Side-chain replacements in a minibinder against a bacterial helix-turn-helix protein

The target was a bacterial DNA-binding helix-turn-helix protein: MLFAQKIKAARVRSGLLQKQLASALNIDVPMYSRIERGDRQAKKEQVILLSDILNIEREELLSLWIADKINAIIGDDKNIADKALKTIIDNRNGNKDYTHAY

The starting minibinder was: SEEEEEAIDARLERQILRLGQWLLRLAYRRYRERARRGEEEEAEDEFEDDVEAIIGFLRLLTRALIKNPERAEEIWRRLVRIIRRLARELLAQ

This is the structural model for those sequences.
């Protein structure tokens, strides 16, 4: 869910068409559309390519992909793994002030 | 002290491993359900993707919980070896 939302927003912001991303990933447009809707999970290699093309920080996009997978493995409908990973990512970003001496 | 920090890290390593093993068992259940429906080749591919996601999740956890970055990487490398071995054993049975 969050992975799909992130790549769609980045594509639209960049002015790119779905067919351009499908071509870059060497997949057909229907397959790309499924990935962008969250109906199909991308392969790890595709996530890396998407992060480069869409200028998304690689670790950030991989973290969203991991969250989607962990939620699917657990089978919970509450996205518990999503919340946990988002909290970890937000805490790392919020700790950019390296003057926390102690 | 360094001894206290190492003891905490060892406890965390065991807890993270238990979580990884639990996730791996759930991923294996997903594999069996898919294979039972006659989708054996797709099931194995999906299981391998699940294992990669579990490994990535464990890296995020070790980096977040183990204060020393070099020790976190050592711990994560040990966990990866264990998880991959268990994953291969599950597929082989």
């Amino acid at each position: 869910m969050l992975f799909a939302q992130k790549i769609k927003a980045a594509r639209v912001r960049s002015g790119l068409l779905q067919k351009q991303l499908a071509s870059a990933l060497n997949i057909d447009v229907p397959m790309y559309s499924r990935i962008e809707r969250g109906d199909r999970q991308a392969k790890k290699e595709q996530v890396i390519l998407l992060s480069d093309i869409l200028n998304i920080e690689r670790e950030e996009l991989l973290s969203l992909w991991i969250a989607d997978k962990i939620n699917a493995i657990i089978g919970d409908d509450k996205n518990i793994a999503d919340k946990a990973l988002k909290t970890i990512i937000d805490n790392r970003n919020g700790n950019k002030d390296y003057t926390h001496a102690y | 002290s360094e001894e206290e920090e190492e003891a905490i890290d060892a406890r965390l390593e065991r807890q993270i491993l238990r979580l990884g093993q639990w996730l791996l068992r759930l991923a294996y259940r997903r594999y069996r359900e898919r294979a039972r429906r006659g989708e054996e080749e797709e099931a194995e591919d999906e299981f391998e993707d699940d294992v990669e996601a579990i490994i990535g999740f464990l890296r995020l956890l070790t980096r977040a919980l183990i204060k020393n970055p070099e020790r976190a990487e050592e711990i994560w490398r040990r966990l990866v070896r264990i998880i991959r071995r268990l994953a291969r054993e599950l597929l082989a049975q």

All structures here were predicted, and every change in binding was computed from them rather than measured.

The first trial made the replacement L23→F in the binder's first helix, where leucine lay against the target's I70 and I74. The variant ranked higher and became the current lead. Phenylalanine kept both partners, while the binder's W22 moved from target I74 to D77 and A81, and its L19 reached target I88. The larger ring probably filled this hydrophobic patch better and helped seat its neighbours.

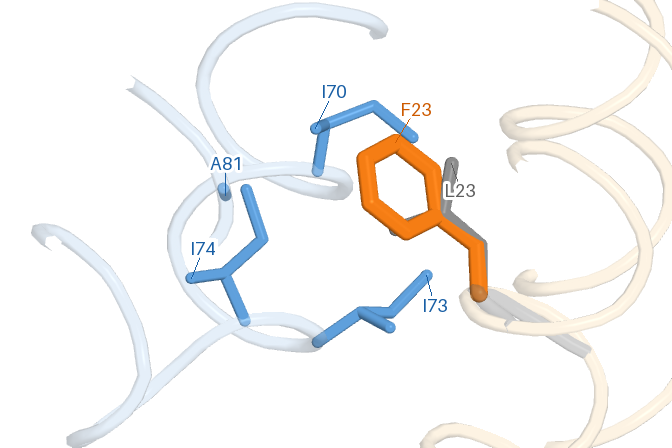
L23→F beside target I70, I73, I74 and A81, with the old binder laid onto the new pose, the old side chain gray, the new one orange and target residues blue. In every panel, a dashed line is a polar contact in that particular model; only those that persist from model to model count as bonds in the text.

One turn back along that helix, L19→F changed a leucine resting on target L85 and I88. The modelled interaction got weaker. The ring kept those partners and added A84, but the binder's F57 lost target L85, suggesting that the extra bulk came at a neighbour's expense.

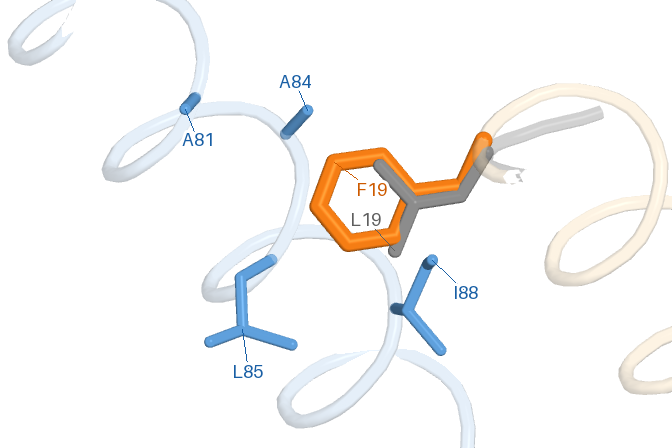
L19→F with target A81, A84, L85 and I88.

Next came L65→F in the second helix, where leucine packed against target I89 and R92 and hydrogen-bonded to R92 through its backbone. This design ranked lower than the current lead. Phenylalanine found no stable partner, the binder's L12 lost target R92, and its Q15 and L19 lost target I88. The ring may have disturbed how both helices met the target.

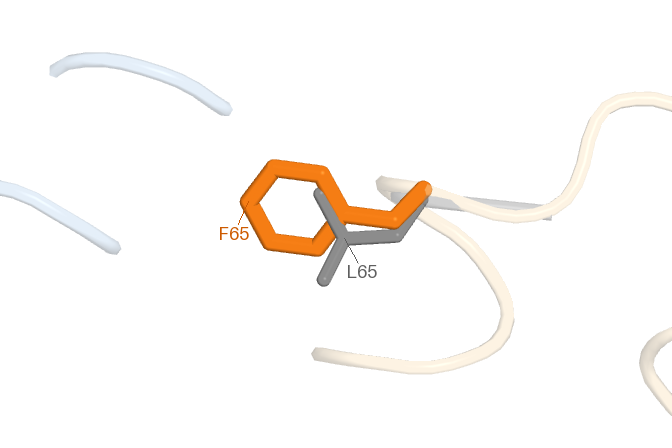
L65→F, with the old binder laid onto the new pose and no target residue near enough to draw.

The replacement I8→R altered a first-helix isoleucine that sat against target N95. The result was a weaker modelled interaction. Arginine only grazed target N95 and Y98, and the binder's L12 and L65 both lost their contacts with target R92. A packing contact had apparently been traded for a flexible, charged side chain with little to hold.

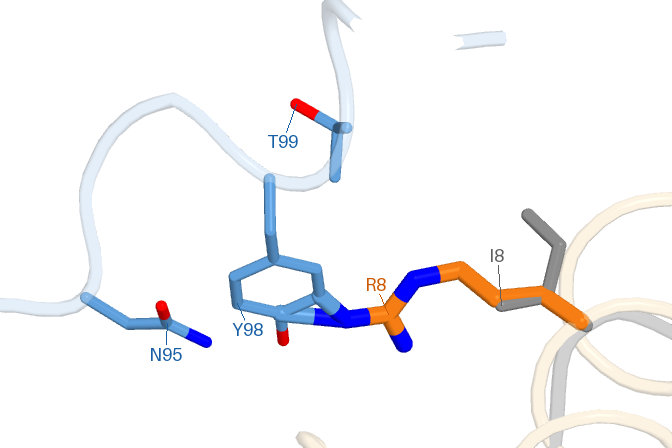
I8→R near target N95, Y98 and T99, with the old binder laid onto the new pose.

Two first-helix arginines changed in R11→T + R30→V. R11 had only brushed target N91, whereas R30 lay on target A72 and I73 and hydrogen-bonded to the A72 backbone, despite the like charge of target K69 nearby. The pair ranked far lower, and the binder could not be placed reliably on the target. Losing R30's contacts seemed the likelier cause, but the trial did not separate the replacements.

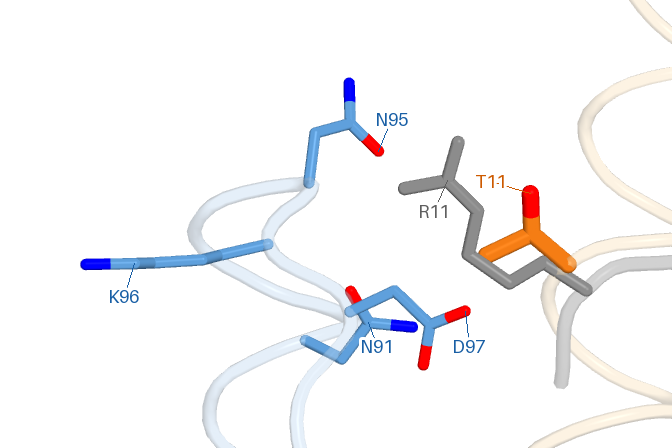
R11→T near target N91, N95, K96 and D97, with the variant laid onto the earlier design's pose.

R30→E + K67→Y changed the same arginine along with a loop lysine that skimmed target R92. The modelled interaction weakened. Glutamate made no lasting contact, although its charge might have seemed suited to target K69, and tyrosine only brushed target K96. Glutamate lacks arginine's reach and cannot donate a hydrogen bond to a backbone carbonyl, which may account for part of the loss.

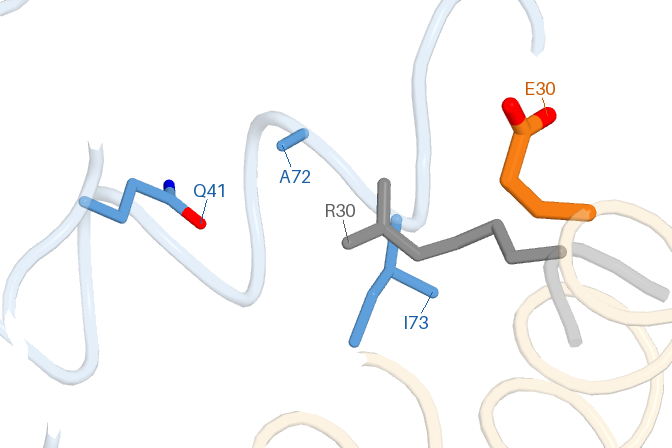
R30→E with target Q41, A72 and I73.

In L65→F + E70→R, the leucine on target I89 and R92 was replaced together with a third-helix glutamate that had no regular target partner. The variant ranked below the current lead. R70 stayed unengaged, while F65 kept the leucine's contacts and added target I88. These contacts did not explain the drop.

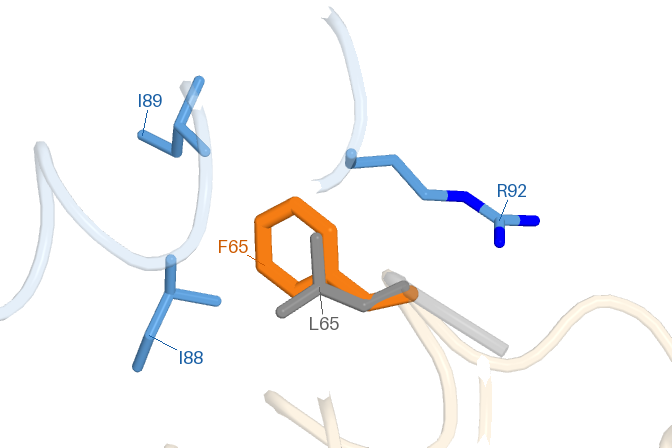
L65→F with target I88, I89 and R92.

The next trial, R30→I + F57→Y, took the arginine over target A72 and I73 and a second-helix phenylalanine nestled against target I66, I70 and L85. It ranked far lower, and no dependable pose emerged. Isoleucine cannot make arginine's side-chain hydrogen bond, and tyrosine would bring a hydroxyl into a hydrophobic cluster, so either or both could have been responsible.

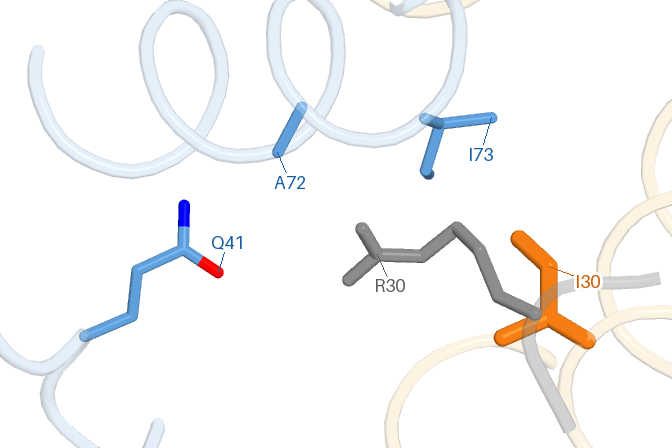
R30→I near target Q41, A72 and I73, with the variant laid onto the earlier design's pose.

R18→A + L65→Y paired a first-helix arginine lacking any stable target contact with the leucine on target I89 and R92. The modelled interaction came out weaker. A18 touched target Y102, the binder's A27 reached target I73, and Y65 lay against target I88 and R92, hydrogen-bonding to the I88 backbone. However, the binder's L12 lost target R92, and its Q15 and L19 lost target I88. That echoed the first L65→F trial and suggested the ring was displacing the first helix.

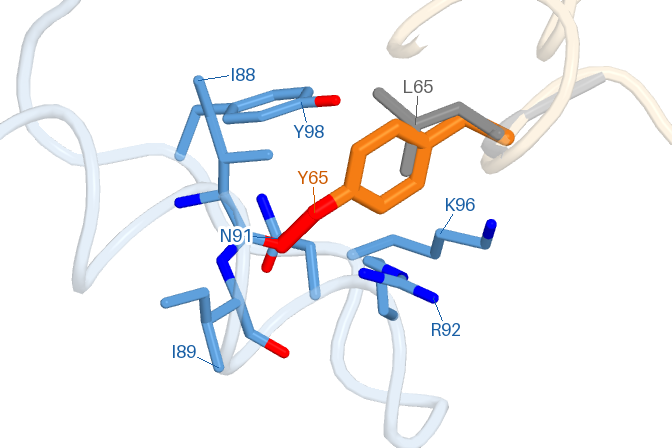
L65→Y among target I88, I89, N91, R92, K96 and Y98, with the old binder laid onto the new pose.

A64→R replaced a second-helix alanine at the fringe of target R92. The design ranked about level with the current lead, and the replacement was not kept. Arginine made no consistent contact, though the binder's A27 picked up target I73. The long side chain could presumably escape into solvent.

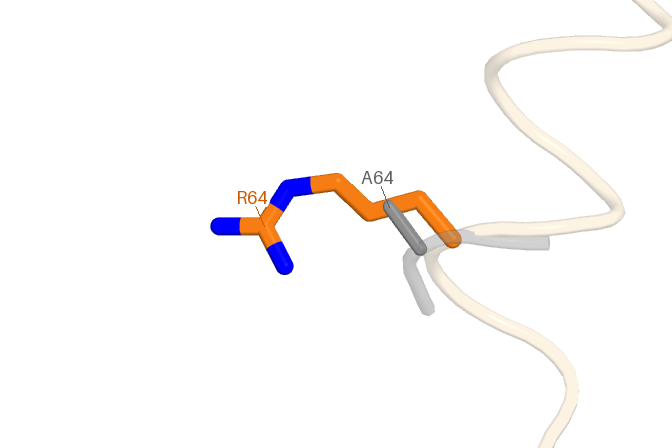
A64→R, with no target residue near enough to draw.

R30→A, made alone, shortened the side chain that lay over target A72 and I73. It ranked lower. Alanine had no stable contact with the target, so arginine's packing and its hydrogen bond to the backbone were probably worth more than any repulsion from target K69 cost.

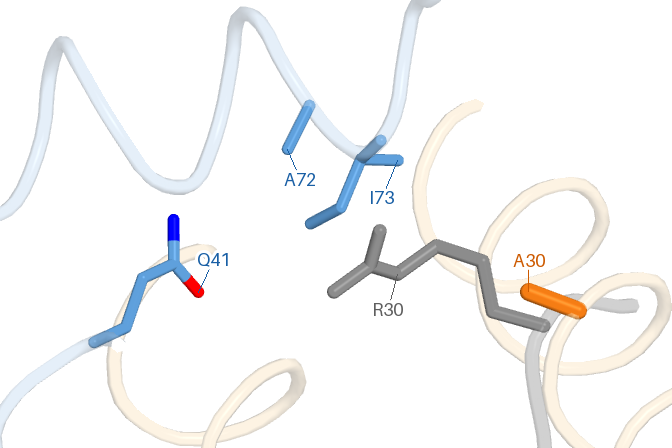
R30→A with target Q41, A72 and I73.

L65→Y was then tried by itself at the leucine contacting target I89 and R92. The modelled interaction got weaker. Tyrosine retained the backbone hydrogen bond but moved its packing to target I88, which the binder's Q15 and L19 lost, and binder W22 left target D77. This replacement was therefore unfavourable even without R18→A, plausibly because it competed with the first helix for the same surface.

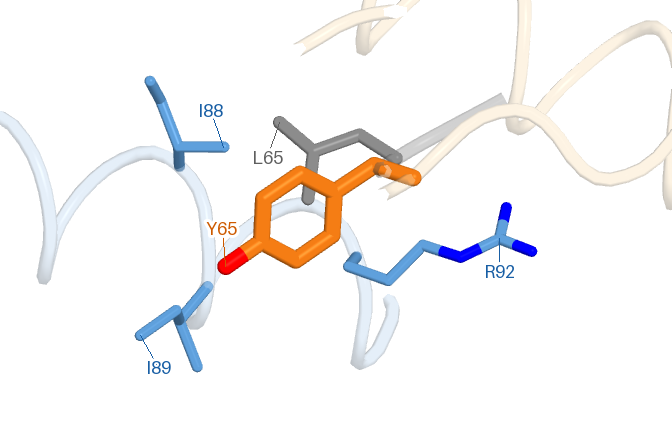
L65→Y with target I88, I89 and R92.

I8→R + L12→T changed two hydrophobic residues a turn apart, which had rested on target N95 and R92 respectively. The modelled interaction got stronger, and both replacements joined F23 in the current lead. T12 hydrogen-bonded to target R92, R8 lay along target R92 and K96 despite their like charge, and the binder's E5 and D9 formed salt bridges with R92. Since I8→R alone had ranked lower, the gain depended on L12→T, either by itself or in combination. The smaller, polar threonine may have let the target's arginine reach the two acids.

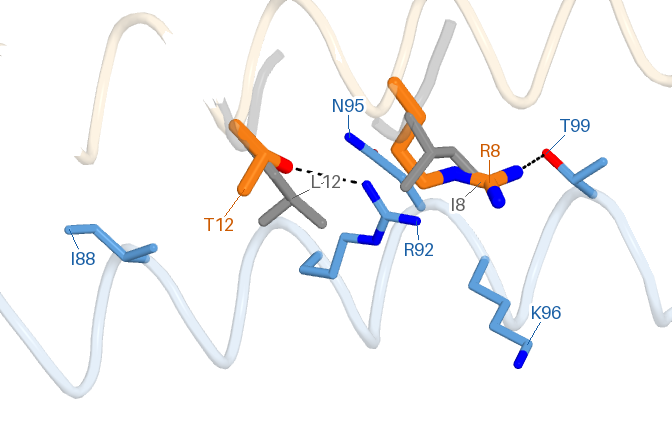
I8→R + L12→T with target I88, R92, N95, K96 and T99.

On this new background, L19→F again replaced the leucine against target L85 and I88. It ranked far below the current lead. The ring added target A84 as before, and binder L65 gained target I88, but T12 lost its hydrogen bond to target R92. In both backgrounds, bulk at position 19 seemed to unsettle a contact elsewhere.

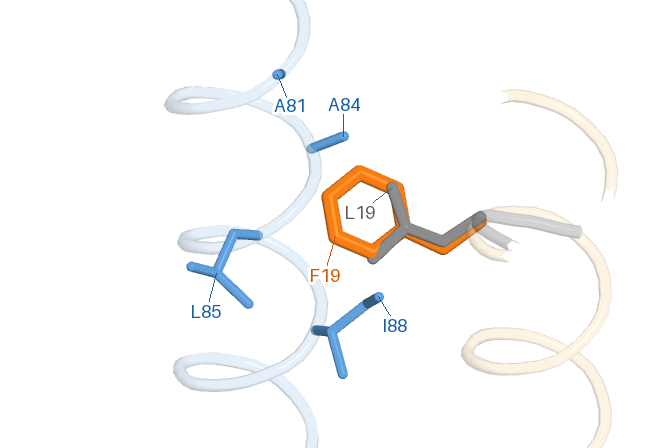
L19→F beside target A81, A84, L85 and I88.

D49→Y + F57→V altered the second helix, where aspartate lay on target K43, near the like-charged E45, and phenylalanine spanned target I66, I70 and L85. The modelled interaction was far weaker, with no trustworthy placement of the binder. Valine was probably too short to bridge those three hydrophobic residues, although the bulky tyrosine could also have contributed.

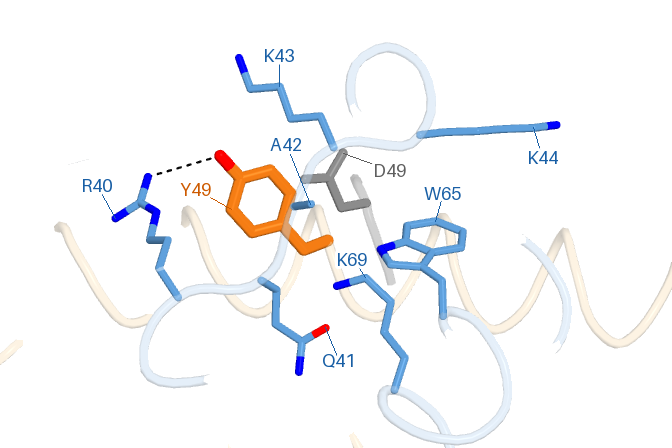
D49→Y with target R40, Q41, A42, K43, K44, W65 and K69.

L60→M + W76→F involved a second-helix leucine in glancing contact with target S63 and I66, and a third-helix tryptophan with no steady partner on the target. The pair ranked lower. Methionine settled more closely on S63 and I66 and F76 remained unengaged, but the binder's L61 lost target L85. Either replacement might have shifted the packing of the binder's helices.

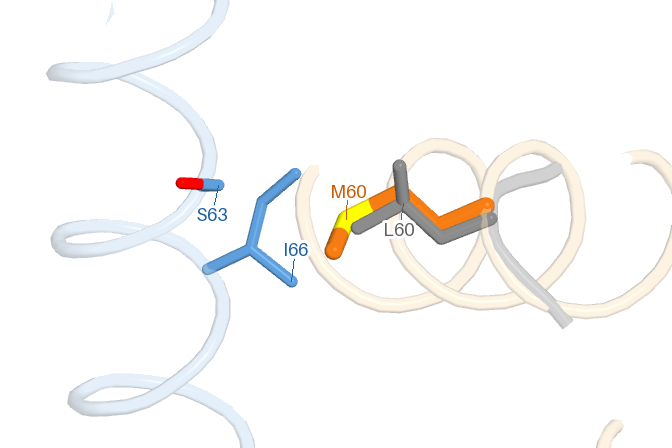
L60→M with target S63 and I66.

F23→L restored the starting residue where phenylalanine now touched target I70, I74 and A81. The reversion weakened the modelled interaction. Leucine held I70 and I74 but fell short of A81, and a new contact between binder Q15 and target N91 did not compensate. This supported the idea that the ring's extra reach mattered.

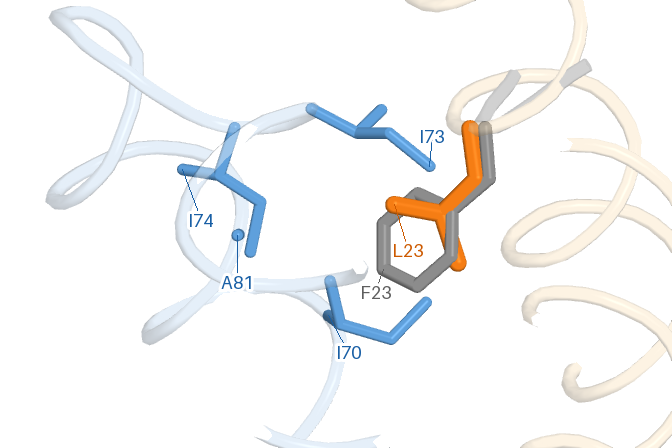
F23→L with target I70, I73, I74 and A81.

L26→K put a charge where a first-helix leucine covered target I73 and I74. The design ranked lower. Lysine left both for a salt bridge with target D77, while the binder's R29 lost its own bridge to that residue. Binder F23 exchanged target A81 for I73, and T12 lost its bond to target R92. Hydrophobic packing had apparently been given up merely to swap one salt bridge for another.

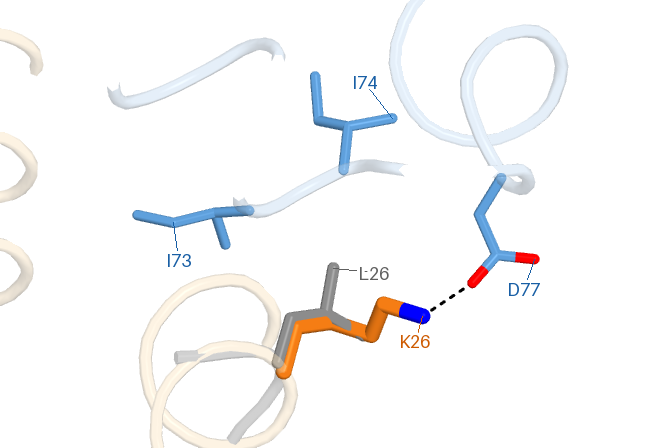
L26→K with target I73, I74 and D77.

L65→F was also tried in the current lead, where the leucine's only stable contact was its backbone hydrogen bond to target R92. The modelled interaction became far weaker. The ring packed against target I88, N91 and R92, and the binder's L19 and L26 gained target A84 and I80 respectively. But R92 lost that hydrogen bond, its salt bridge with binder E5 and its packing with binder R8. The ring probably disrupted the polar network around this target arginine.

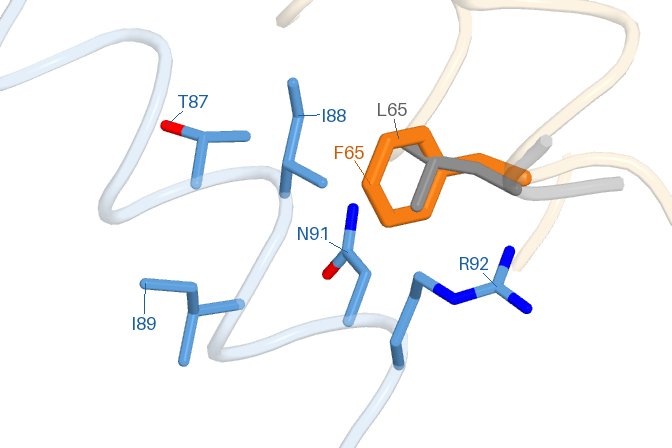
L65→F with target T87, I88, I89, N91 and R92.

The best design overall carried I8→R + L12→T + L23→F. It ranked far higher than the start, and its interface was predicted with confidence. Its sequence was: SEEEEEARDARTERQILRLGQWFLRLAYRRYRERARRGEEEEAEDEFEDDVEAIIGFLRLLTRALIKNPERAEEIWRRLVRIIRRLARELLAQ

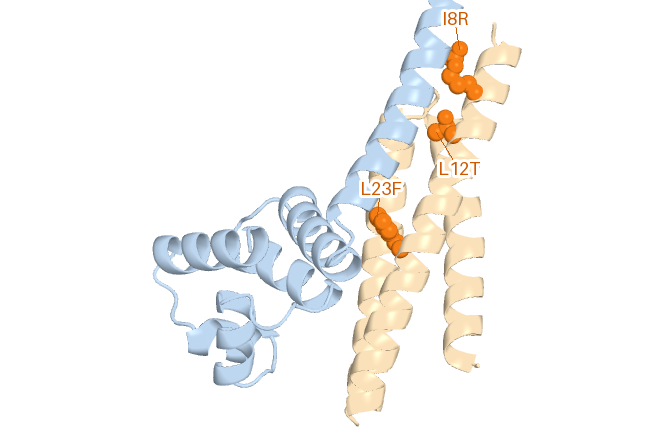
The whole final complex, with the target pale blue, the binder pale orange and the side chains that differ from the start as orange spheres.

Taken together, the predictions favored a closely fitted hydrophobic centre. The binder's L19, F23, L26, I54, F57 and L61 covered target I66, I70, I73, I74, L85 and I88, with binder W22 alongside on target I80 and A81. Size preferences were local: phenylalanine outranked leucine at 23, whereas leucine outranked every aromatic tried at 19 and 65, even when the ring added contacts.

Around that centre, they favored polar partners. The binder's E5, D9 and small, hydroxyl-bearing T12 met target R92, with R8 beside them, though R8 was favored only in the company of T12. Binder R30 capped target A72 and I73, R29 paired with target D77, and the acidic E42, D45, E52 and D50 paired with target R40, K43, K44 and K69. The predictions argued against replacing R30, putting lysine at 26 or crowding 19 and 65 with rings. They also suggested keeping phenylalanine at 57, although it was only ever changed alongside another residue.